# Antibody Fv mutations against an archaeal RelE/ParE family toxin

The target is a type II toxin-antitoxin system RelE/ParE family toxin from Archaea: MAWKVRYHKKAIKFLEKLDEGKRSILLSKIQELVNSLESGVLPIQRMDIKRLKGVWDGFLRLRVGEVRIIFKINVEDETIFIYSIHFREKVY

The starting Fv, with heavy and light chains each numbered sequentially: VH: QVQLVQSGAEVKKPGASVKVSCKGSGYTFRIFLHHWVRQAPGQRLEWIGEIWVFFGLAKYNQKFKGRVTLTVDISASTAYMELSSLRSEDTAVYYCARTYRRRRIDIWGQGTLVTVSS VL: DVVMTQSPLSLPVTPGEPASISCRSSQSVVYRTGTNYLNWYLQKPGQSPQLLIYGASKRASGVPDRFSGSGSGTDFTLKISRVEAEDVGVYYCMQSLRRPYTFGQGTKVEIK

Predicted starting complex, target first:
């Protein structure tokens, strides 16, 4: 079985509101992550992936420019679950 | 000089547990999928499981699920395999290895002999 | 589980002669992109396995060109065009498409 991507409905809504150029870039980065997991090597430095902590323990963040993709990986099901996508928020 | 160096041989009694360490050097340990494989005397190699170091997520051969636990210490560039409820048929050389691209397991540790005897 | 079957299991050879080892899988090991997740290893006496061939036909770095792999799907072959004394050991095919990853029985190559 190939690695699958599933999207939470709020992530789908975010993607639908983006212009075509930005949507294409985000989908391409998600596909690159899929290919890396299939292959056995993570390009973490090149892809800007971090593990989250606290209430987000178990989640990961992929940064694409000003956009953050919050996701989880289920290795048993070989599934990437895209939980949310949002722009960088201001920190006070 | 990419290498994996494993802990030394162990002798255990039935019912005990063993924990084998595997230290990687010469490469960025955390970005690679790592595997554990064993070879009992006169038998074929047998895949035990794999762990994504960065995520700390492991997948196991169902034959060993419930008895084996794979863990990592990223700061020490070390992977661990713990096998519990040992039996005489668990006597084997245990190898750690890493995956390079296209699922090629290209670097293997030197092996750790685990002997289970009464 | 995908069963890997090697033939022959024992292969005595004279140095300088060719050797050929067959590996068959109970299920296709071809990924949807066309990649064969089929690897060949040599385990020399007293050593850990070393990778010879990946993707059914690609030589790993530093592997002499006397080693070649071929085949697709379920039938694969490793050939050594001229066996040298350093080639003795047990050869394993391994599939890495479906978990658990599985190995063949091994083919022991030795000098007669």
């Amino acid at each position: 079985m190939a690695w699958k991507v599933r999207y939470h409905k709020k992530a789908i809504k975010f993607l639908e509101k983006l212009d075509e150029g930005k949507r294409s870039i985000l989908l391409s980065k998600i596909q690159e992550l899929v290919n890396s997991l299939e292959s056995g090597v993570l390009p973490i430095q090149r892809m800007d992936i971090k593990r989250l902590k606290g209430v987000w323990d178990g989640f990961l963040r992929l940064r694409v420019g000003e956009v953050r993709i919050i996701f989880k990986i289920n290795v048993e099901d070989e599934t990437i679950f895209i939980y949310s996508i949002h722009f960088r928020e201001k920190v006070y | 000089q990419v290498q994996l160096v494993q802990s030394g041989a162990e002798v255990k009694k039935p019912g005990a547990s063993v924990k084998v360490s595997c230290k990687g050097s010469g490469y960025t340990f955390r970005i690679f999928l790592h595997h554990w494989v064993r070879q009992a005397p006169g038998q074929r190699l047998e895949w035990i499981g794999e762990i994504w170091v960065f995520f700390g997520l492991a997948k196991y051969n169902q034959k060993f699920k419930g008895r084996v636990t794979l863990t990592v210490d990223i700061s020490a560039s070390t992977a661990y395999m713990e096998l519990s409820s040992l039996r005489s048929e668990d006597t084997a050389v245990y190898y750690c290895a890493r995956t390079y691209r296209r699922r090629r397991i290209d670097i293997w540790g030197q092996g750790t002999l685990v002997t289970v005897s009464s | 589980d995908v069963v890997m079957t090697q033939s022959p299991l024992s292969l005595p050879v004279t140095p300088g002669e060719p050797a050929s080892i067959s590996c068959r899988s109970s299920q296709s090991v071809v990924y949807r992109t066309g990649t064969n997740y089929l690897n060949w290893y040599l385990q020399k006496p007293g050593q850990s396995p070393q990778l010879l061939i990946y993707g059914a036909s690609k030589r790993a770095s530093g592997v002499p060109d006397r080693f070649s792999g071929s085949g697709s799907g379920t039938d694969f072959t490793l050939k050594i065009s001229r066996v040298e004394a350093e080639d003795v050991g047990v050869y394993y095919c391994m599939q890495s498409l479906r978990r658990p990853y599985t190995f063949g029985q091994g083919t022991k190559v030795e000098i007669k």

All structures and outcomes here are computed predictions, and none comes from an experiment.

## Heavy I31N

Heavy Ile31, in CDR-H1, rests against target Val41 and Ile44 and shares a backbone hydrogen bond with Leu42. Once I31N is introduced, the predicted interaction strengthens greatly, and the mutation is kept. Asn31 retains that bond, lies against target Leu42 and Pro43, and hydrogen-bonds to the Ile44 backbone. A small amide probably suits this loop's exposed backbone.

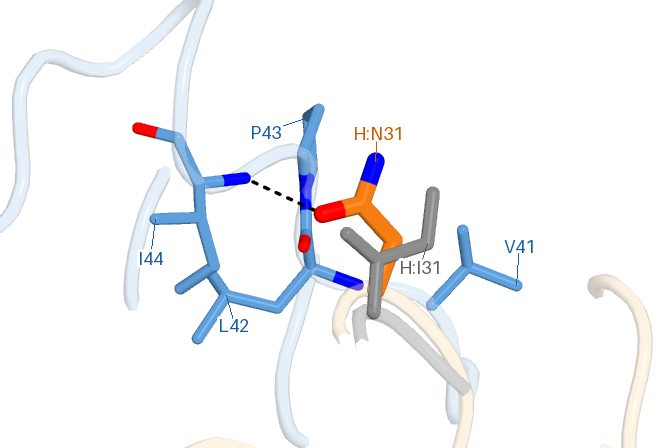
Heavy I31N, with the old side chain gray, the new one orange, and target Val41, Leu42, Pro43 and Ile44 blue. Here and below, any dashes link polar atoms that lie close in one sampled model; the text follows the consensus of the predictions, so the two can differ.

## Heavy A58S

Heavy Ala58, in CDR-H2, only grazes target Val75 and Glu76. The thing to know about A58S is that it leaves the modelled interaction about the same, so it is not kept. Ser58 just brushes Val75, apparently too peripheral to matter.

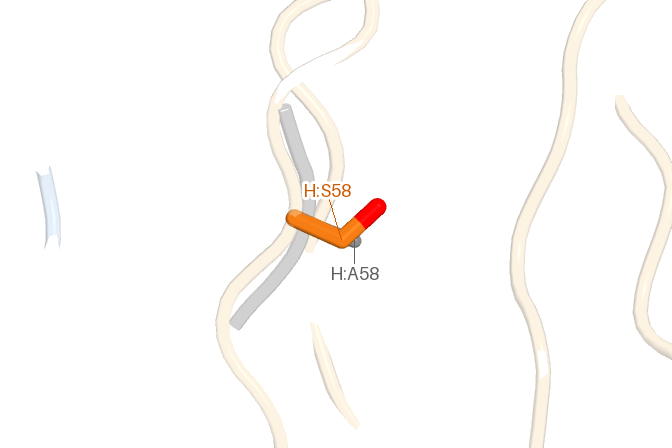
Heavy A58S, with no target residue close enough to draw.

## Heavy R101G

Heavy Arg101, in CDR-H3, leans on target Val41. R101G gives a much worse predicted binder and is dropped. Gly101 scarcely reaches target Ser39 and Val41. Glycine may both remove packing and loosen the loop.

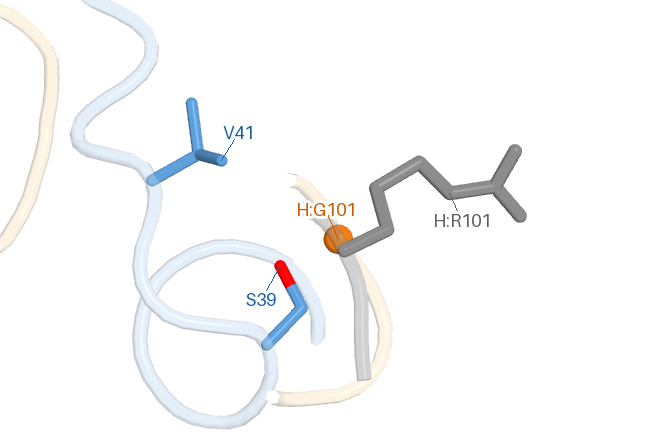
Heavy R101G beside target Ser39 and Val41.

## Heavy F55E + heavy R102W + light Y31L

Heavy Phe55 (CDR-H2) sits among target Leu37, Leu42, Leu60 and Ile73, and heavy Arg102 (CDR-H3) grazes target Ser39. Light Tyr31 (CDR-L1) contacts target Ala2 and Glu38, hydrogen-bonding to the latter. In silico, affinity declines sharply relative to the best design so far, and the mutant is dropped. It cannot be placed reliably on the target. A charge in a hydrophobic patch is a plausible cause, though no mutation is isolated.

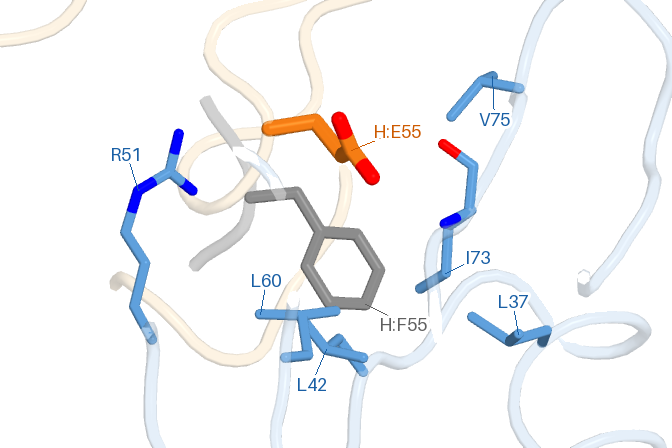
Heavy F55E with target Leu37, Leu42, Leu60 and Ile73.

## Heavy R30K + heavy F54W

Heavy Arg30 (CDR-H1) touches target Ile44, while heavy Phe54 (CDR-H2) meets target Ile44, Lys50, Arg51 and Leu60. Here's the takeaway: predicted binding deteriorates greatly, and neither mutation stays. Lys30 loses steady contact. Trp54 adds target Ile49 and a backbone hydrogen bond to Arg51, but heavy Phe55 and Leu57 lose target Leu37 and Ile73, respectively. The larger ring may displace its neighbors, though either mutation could be responsible.

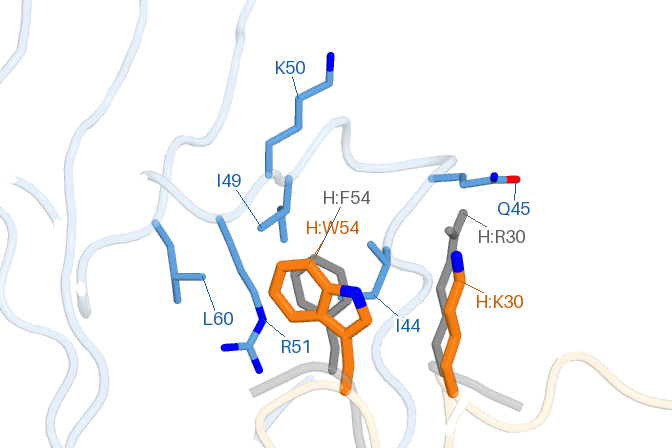
Heavy F54W + heavy R30K with target Ile44, Ile49, Lys50, Arg51 and Leu60.

## Heavy L33I + heavy K59D + heavy R103Q

Heavy Leu33 (CDR-H1) bonds backbone to backbone with target Gly40, and heavy Lys59 (CDR-H2) skims target Val75, Glu76 and Glu78. Heavy Arg103 (CDR-H3) forms a salt bridge with target Glu38 and hydrogen-bonds to the Glu38 and Ser39 backbone. Once these mutations are introduced, the computed interaction weakens greatly, and they are dropped. No dependable binding geometry emerges. Losing positive charge near the target's glutamates may contribute.

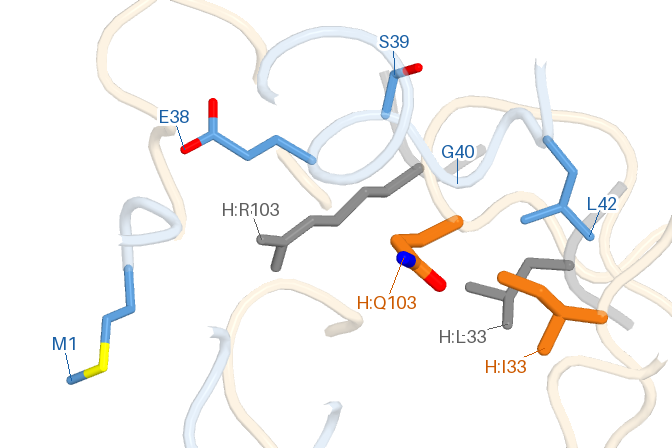
Heavy R103Q + heavy L33I with target Glu38, Ser39 and Gly40.

## Light Y31F

Light Tyr31 touches target Ala2 and hydrogen-bonds to Glu38. Y31F leaves the predicted interaction essentially alone and is not kept. Phe31 touches both residues without the bond, suggesting that the hydroxyl is dispensable.

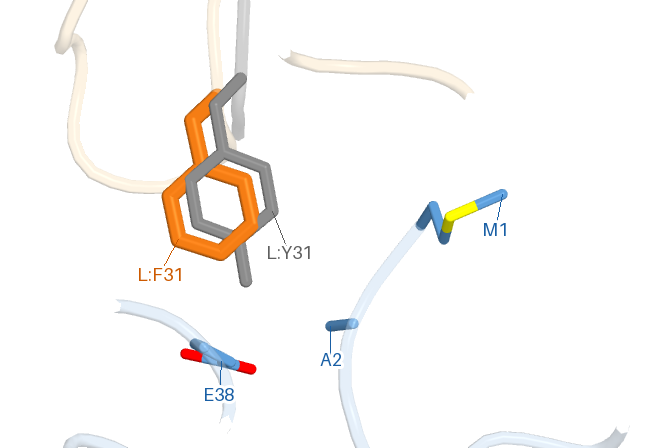
Light Y31F beside target Met1, Ala2 and Glu38.

## Heavy T99L + heavy R102G + light Y31F

Heavy Thr99 (CDR-H3) fits against target Gly40, heavy Arg102 grazes target Ser39, and light Tyr31 meets target Ala2 and Glu38. The prediction: a much worse binder, which is dropped. Its placement on the target is uncertain. Since Y31F alone is neutral, the heavy mutations are the likelier cause.

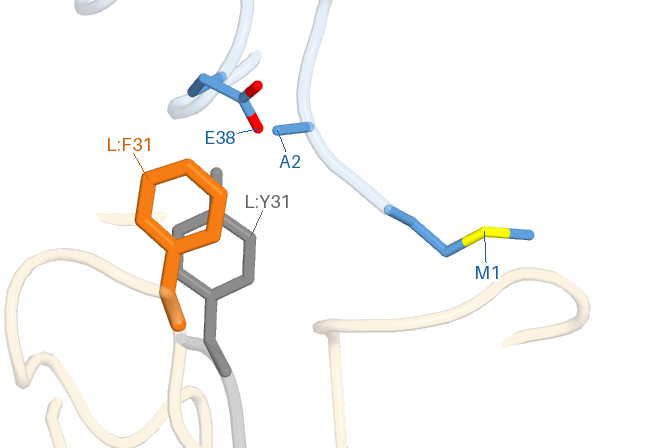
Light Y31F with target Met1, Ala2 and Glu38.

## Heavy F55L + heavy T99L

Heavy Phe55 covers the target's hydrophobic patch, and heavy Thr99 abuts target Gly40. In silico, affinity falls far below that of the best design so far, and the pair is dropped. Leu55 keeps target Leu42, Leu60 and Ile73 but loses Leu37, while Leu99 hardly meets Gly40. This mutant alone cannot separate the two effects.

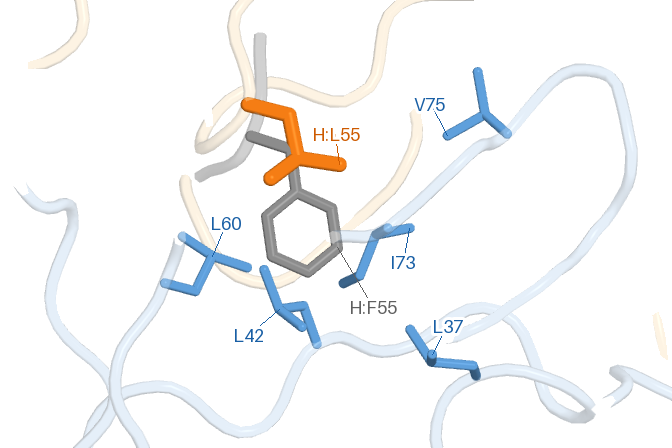
Heavy F55L with target Leu37, Leu42, Leu60 and Ile73.

## Heavy T99G + light R99K

Heavy Thr99 contacts target Gly40, and light Arg99 (CDR-L3) forms a salt bridge with target Glu78. The takeaway: modelled binding deteriorates severely, and the pair is dropped. Light Lys99 preserves the bridge, whereas heavy Gly99 only skims target Gly40 and Val41. Losing threonine's close fit is the likelier explanation.

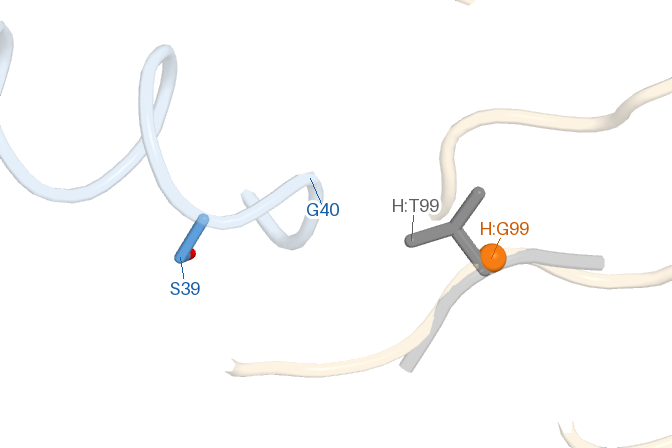
Heavy T99G beside target Ser39 and Gly40.

## Heavy L57Q + light R32K

Heavy Leu57 (CDR-H2) lies against target Ile73 and Val75, and light Arg32 (CDR-L1) brushes target Ala2. Once the pair is introduced, the predicted interaction strengthens, and both join heavy I31N in the best design so far. Gln57 still touches Val75 and now hydrogen-bonds to the backbone of Ile73 and Val75, while Lys32 makes no lasting contact. An amide meeting exposed backbone may again help, although its effect is not isolated.

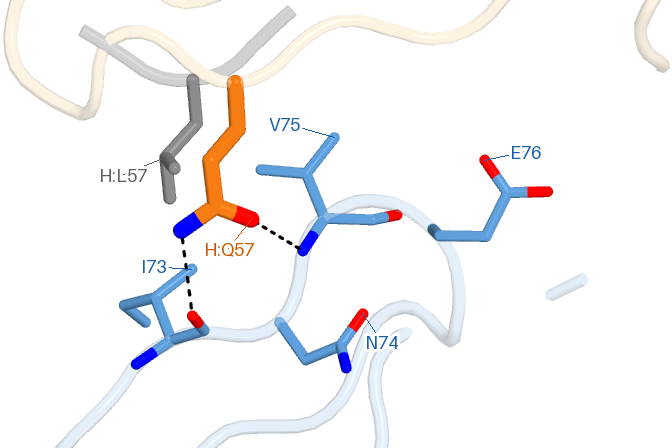
Heavy L57Q beside target Ile73, Asn74, Val75 and Glu76.

## Heavy A58S + light Y31F + light Y37R

Heavy Ala58 grazes target Val75 and Glu76, light Tyr31 hydrogen-bonds to target Glu38, and light Tyr37 (CDR-L1) has no stable contact. The thing to know is that this combination leaves predicted binding about level, and it is not kept. Phe31 rests against Glu38 and Arg37 bonds to its backbone, but heavy Lys59 loses a recently gained salt bridge to target Glu78. Gains and losses may cancel.

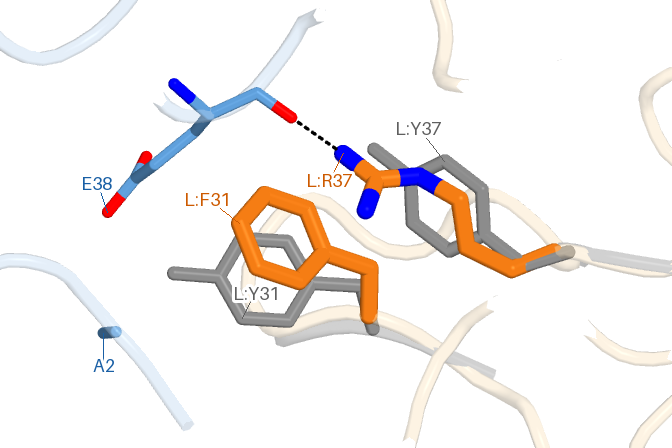
Light Y31F + light Y37R with target Ala2 and Glu38.

## Light R98Q

Light Arg98, in CDR-L3, has no consistent partner on the target. R98Q brings no appreciable change in predicted binding and is not kept. Gln98 also lacks a partner, which probably explains the tolerance.

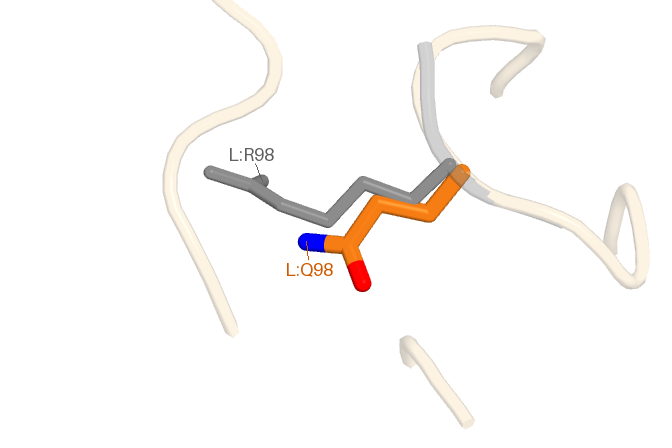
Light R98Q, with no target residue close enough to draw.

## Heavy R101P + light L97F + light Y101F

Heavy Arg101 leans on target Val41, while light Leu97 and Tyr101 (CDR-L3) make no sustained contact. In silico, affinity declines relative to the best design so far, and the mutant is dropped. Heavy Pro101 still meets Val41, and neither phenylalanine engages the target. The contacts do not explain the decline.

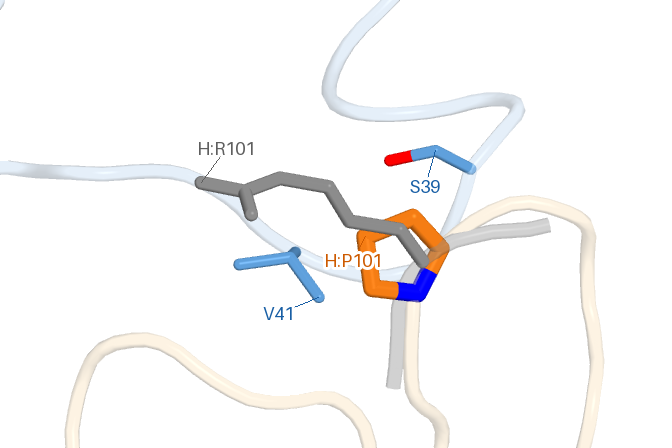
Heavy R101P beside target Ser39 and Val41.

## Heavy N31Y + heavy Q57M + heavy T99Q

Heavy Asn31 bonds to the target backbone at Leu42 and Ile44, heavy Gln57 does so at Ile73 and Val75, and heavy Thr99 abuts target Gly40. Here's the takeaway: predicted binding deteriorates greatly, and all three are dropped. Tyr31 trades the Ile44 bond for one to target Gln45, and Met57 loses glutamine's bonds. Gln99 bonds to the target Ser39 backbone, while heavy Trp52 loses target Gly40 and Val41. Lost backbone bonds and crowding near Gly40 may both contribute.

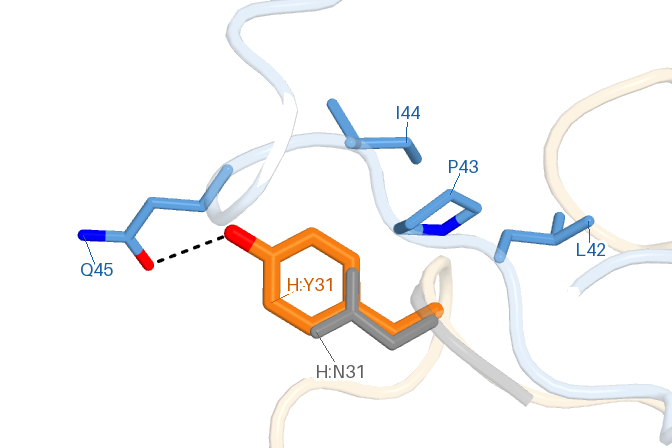
Heavy N31Y with target Leu42, Pro43, Ile44 and Gln45.

## Heavy F55L + heavy Y100L + light R99K

Heavy Phe55 covers the hydrophobic patch, heavy Tyr100 (CDR-H3) skims target Ser39 and Val41, and light Arg99 pairs with target Glu78. Once the three mutations are introduced, the modelled interaction strengthens, and all are kept. Leu55 gives up only target Leu37, Leu100 stays marginal, and Lys99 keeps the salt bridge. Elsewhere, heavy Phe54 gains target Leu42, and heavy Lys59 and Arg102 bond to the target backbone at Glu76 and Ser39, respectively. Heavy Asn31 loses target Leu42 and Pro43.

The loops may settle differently, but no single mutation can be credited. Heavy F55L and light R99K each fare badly when paired with a heavy Thr99 mutation, which points to Thr99 in those losses.

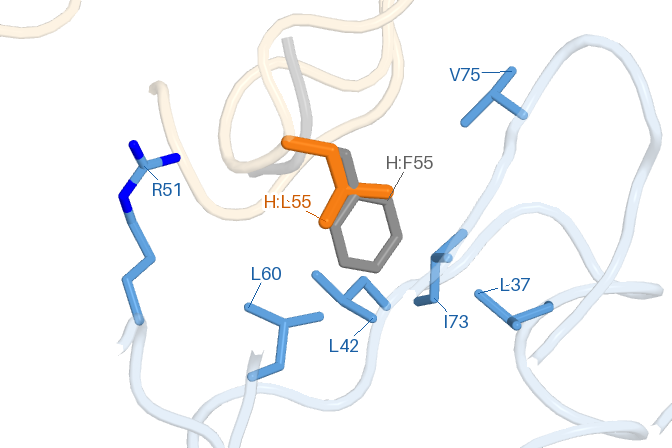
Heavy F55L among target Leu37, Leu42, Arg51, Leu60, Ile73 and Val75.

## The resulting design

The best design overall carries heavy I31N + F55L + L57Q + Y100L and light R32K + R99K. It has a confidently modelled interface and is predicted to bind far better than the start.

Its sequence: VH: QVQLVQSGAEVKKPGASVKVSCKGSGYTFRNFLHHWVRQAPGQRLEWIGEIWVFLGQAKYNQKFKGRVTLTVDISASTAYMELSSLRSEDTAVYYCARTLRRRRIDIWGQGTLVTVSS VL: DVVMTQSPLSLPVTPGEPASISCRSSQSVVYKTGTNYLNWYLQKPGQSPQLLIYGASKRASGVPDRFSGSGSGTDFTLKISRVEAEDVGVYYCMQSLRKPYTFGQGTKVEIK

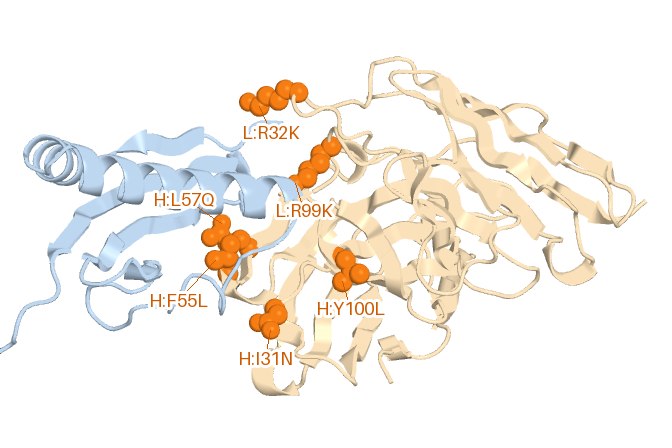
The final complex, with the target pale blue, the binder pale orange and the mutated side chains as orange spheres.

## What this target wants

The predictions favor hydrophobic side chains at heavy 52, 54 and 55, covering target Leu37, Leu42, Ile44, Leu60 and Ile73. Tryptophan at 52, phenylalanine at 54, and leucine or phenylalanine at 55 serve here. Beside this core, they favor hydrogen-bonding amides: heavy Asn31 near target Ile44 and Gln45, and probably heavy Gln57 at the backbone of target Ile73 and Val75.

The target stretch from Glu38 to Val41 is held by heavy Leu33, Arg102 and Arg103, largely through its backbone. Heavy Thr99 and Arg101 appear worth preserving, although neither is a main contact in the final model. Light 99 pairs with target Glu78 as either arginine or lysine.

The predictions disfavor glycine at heavy 101. On evidence from combined mutants only, they also argue against replacing heavy Thr99, enlarging heavy Phe54, and placing acidic residues against the hydrophobic patch or near the target's glutamates.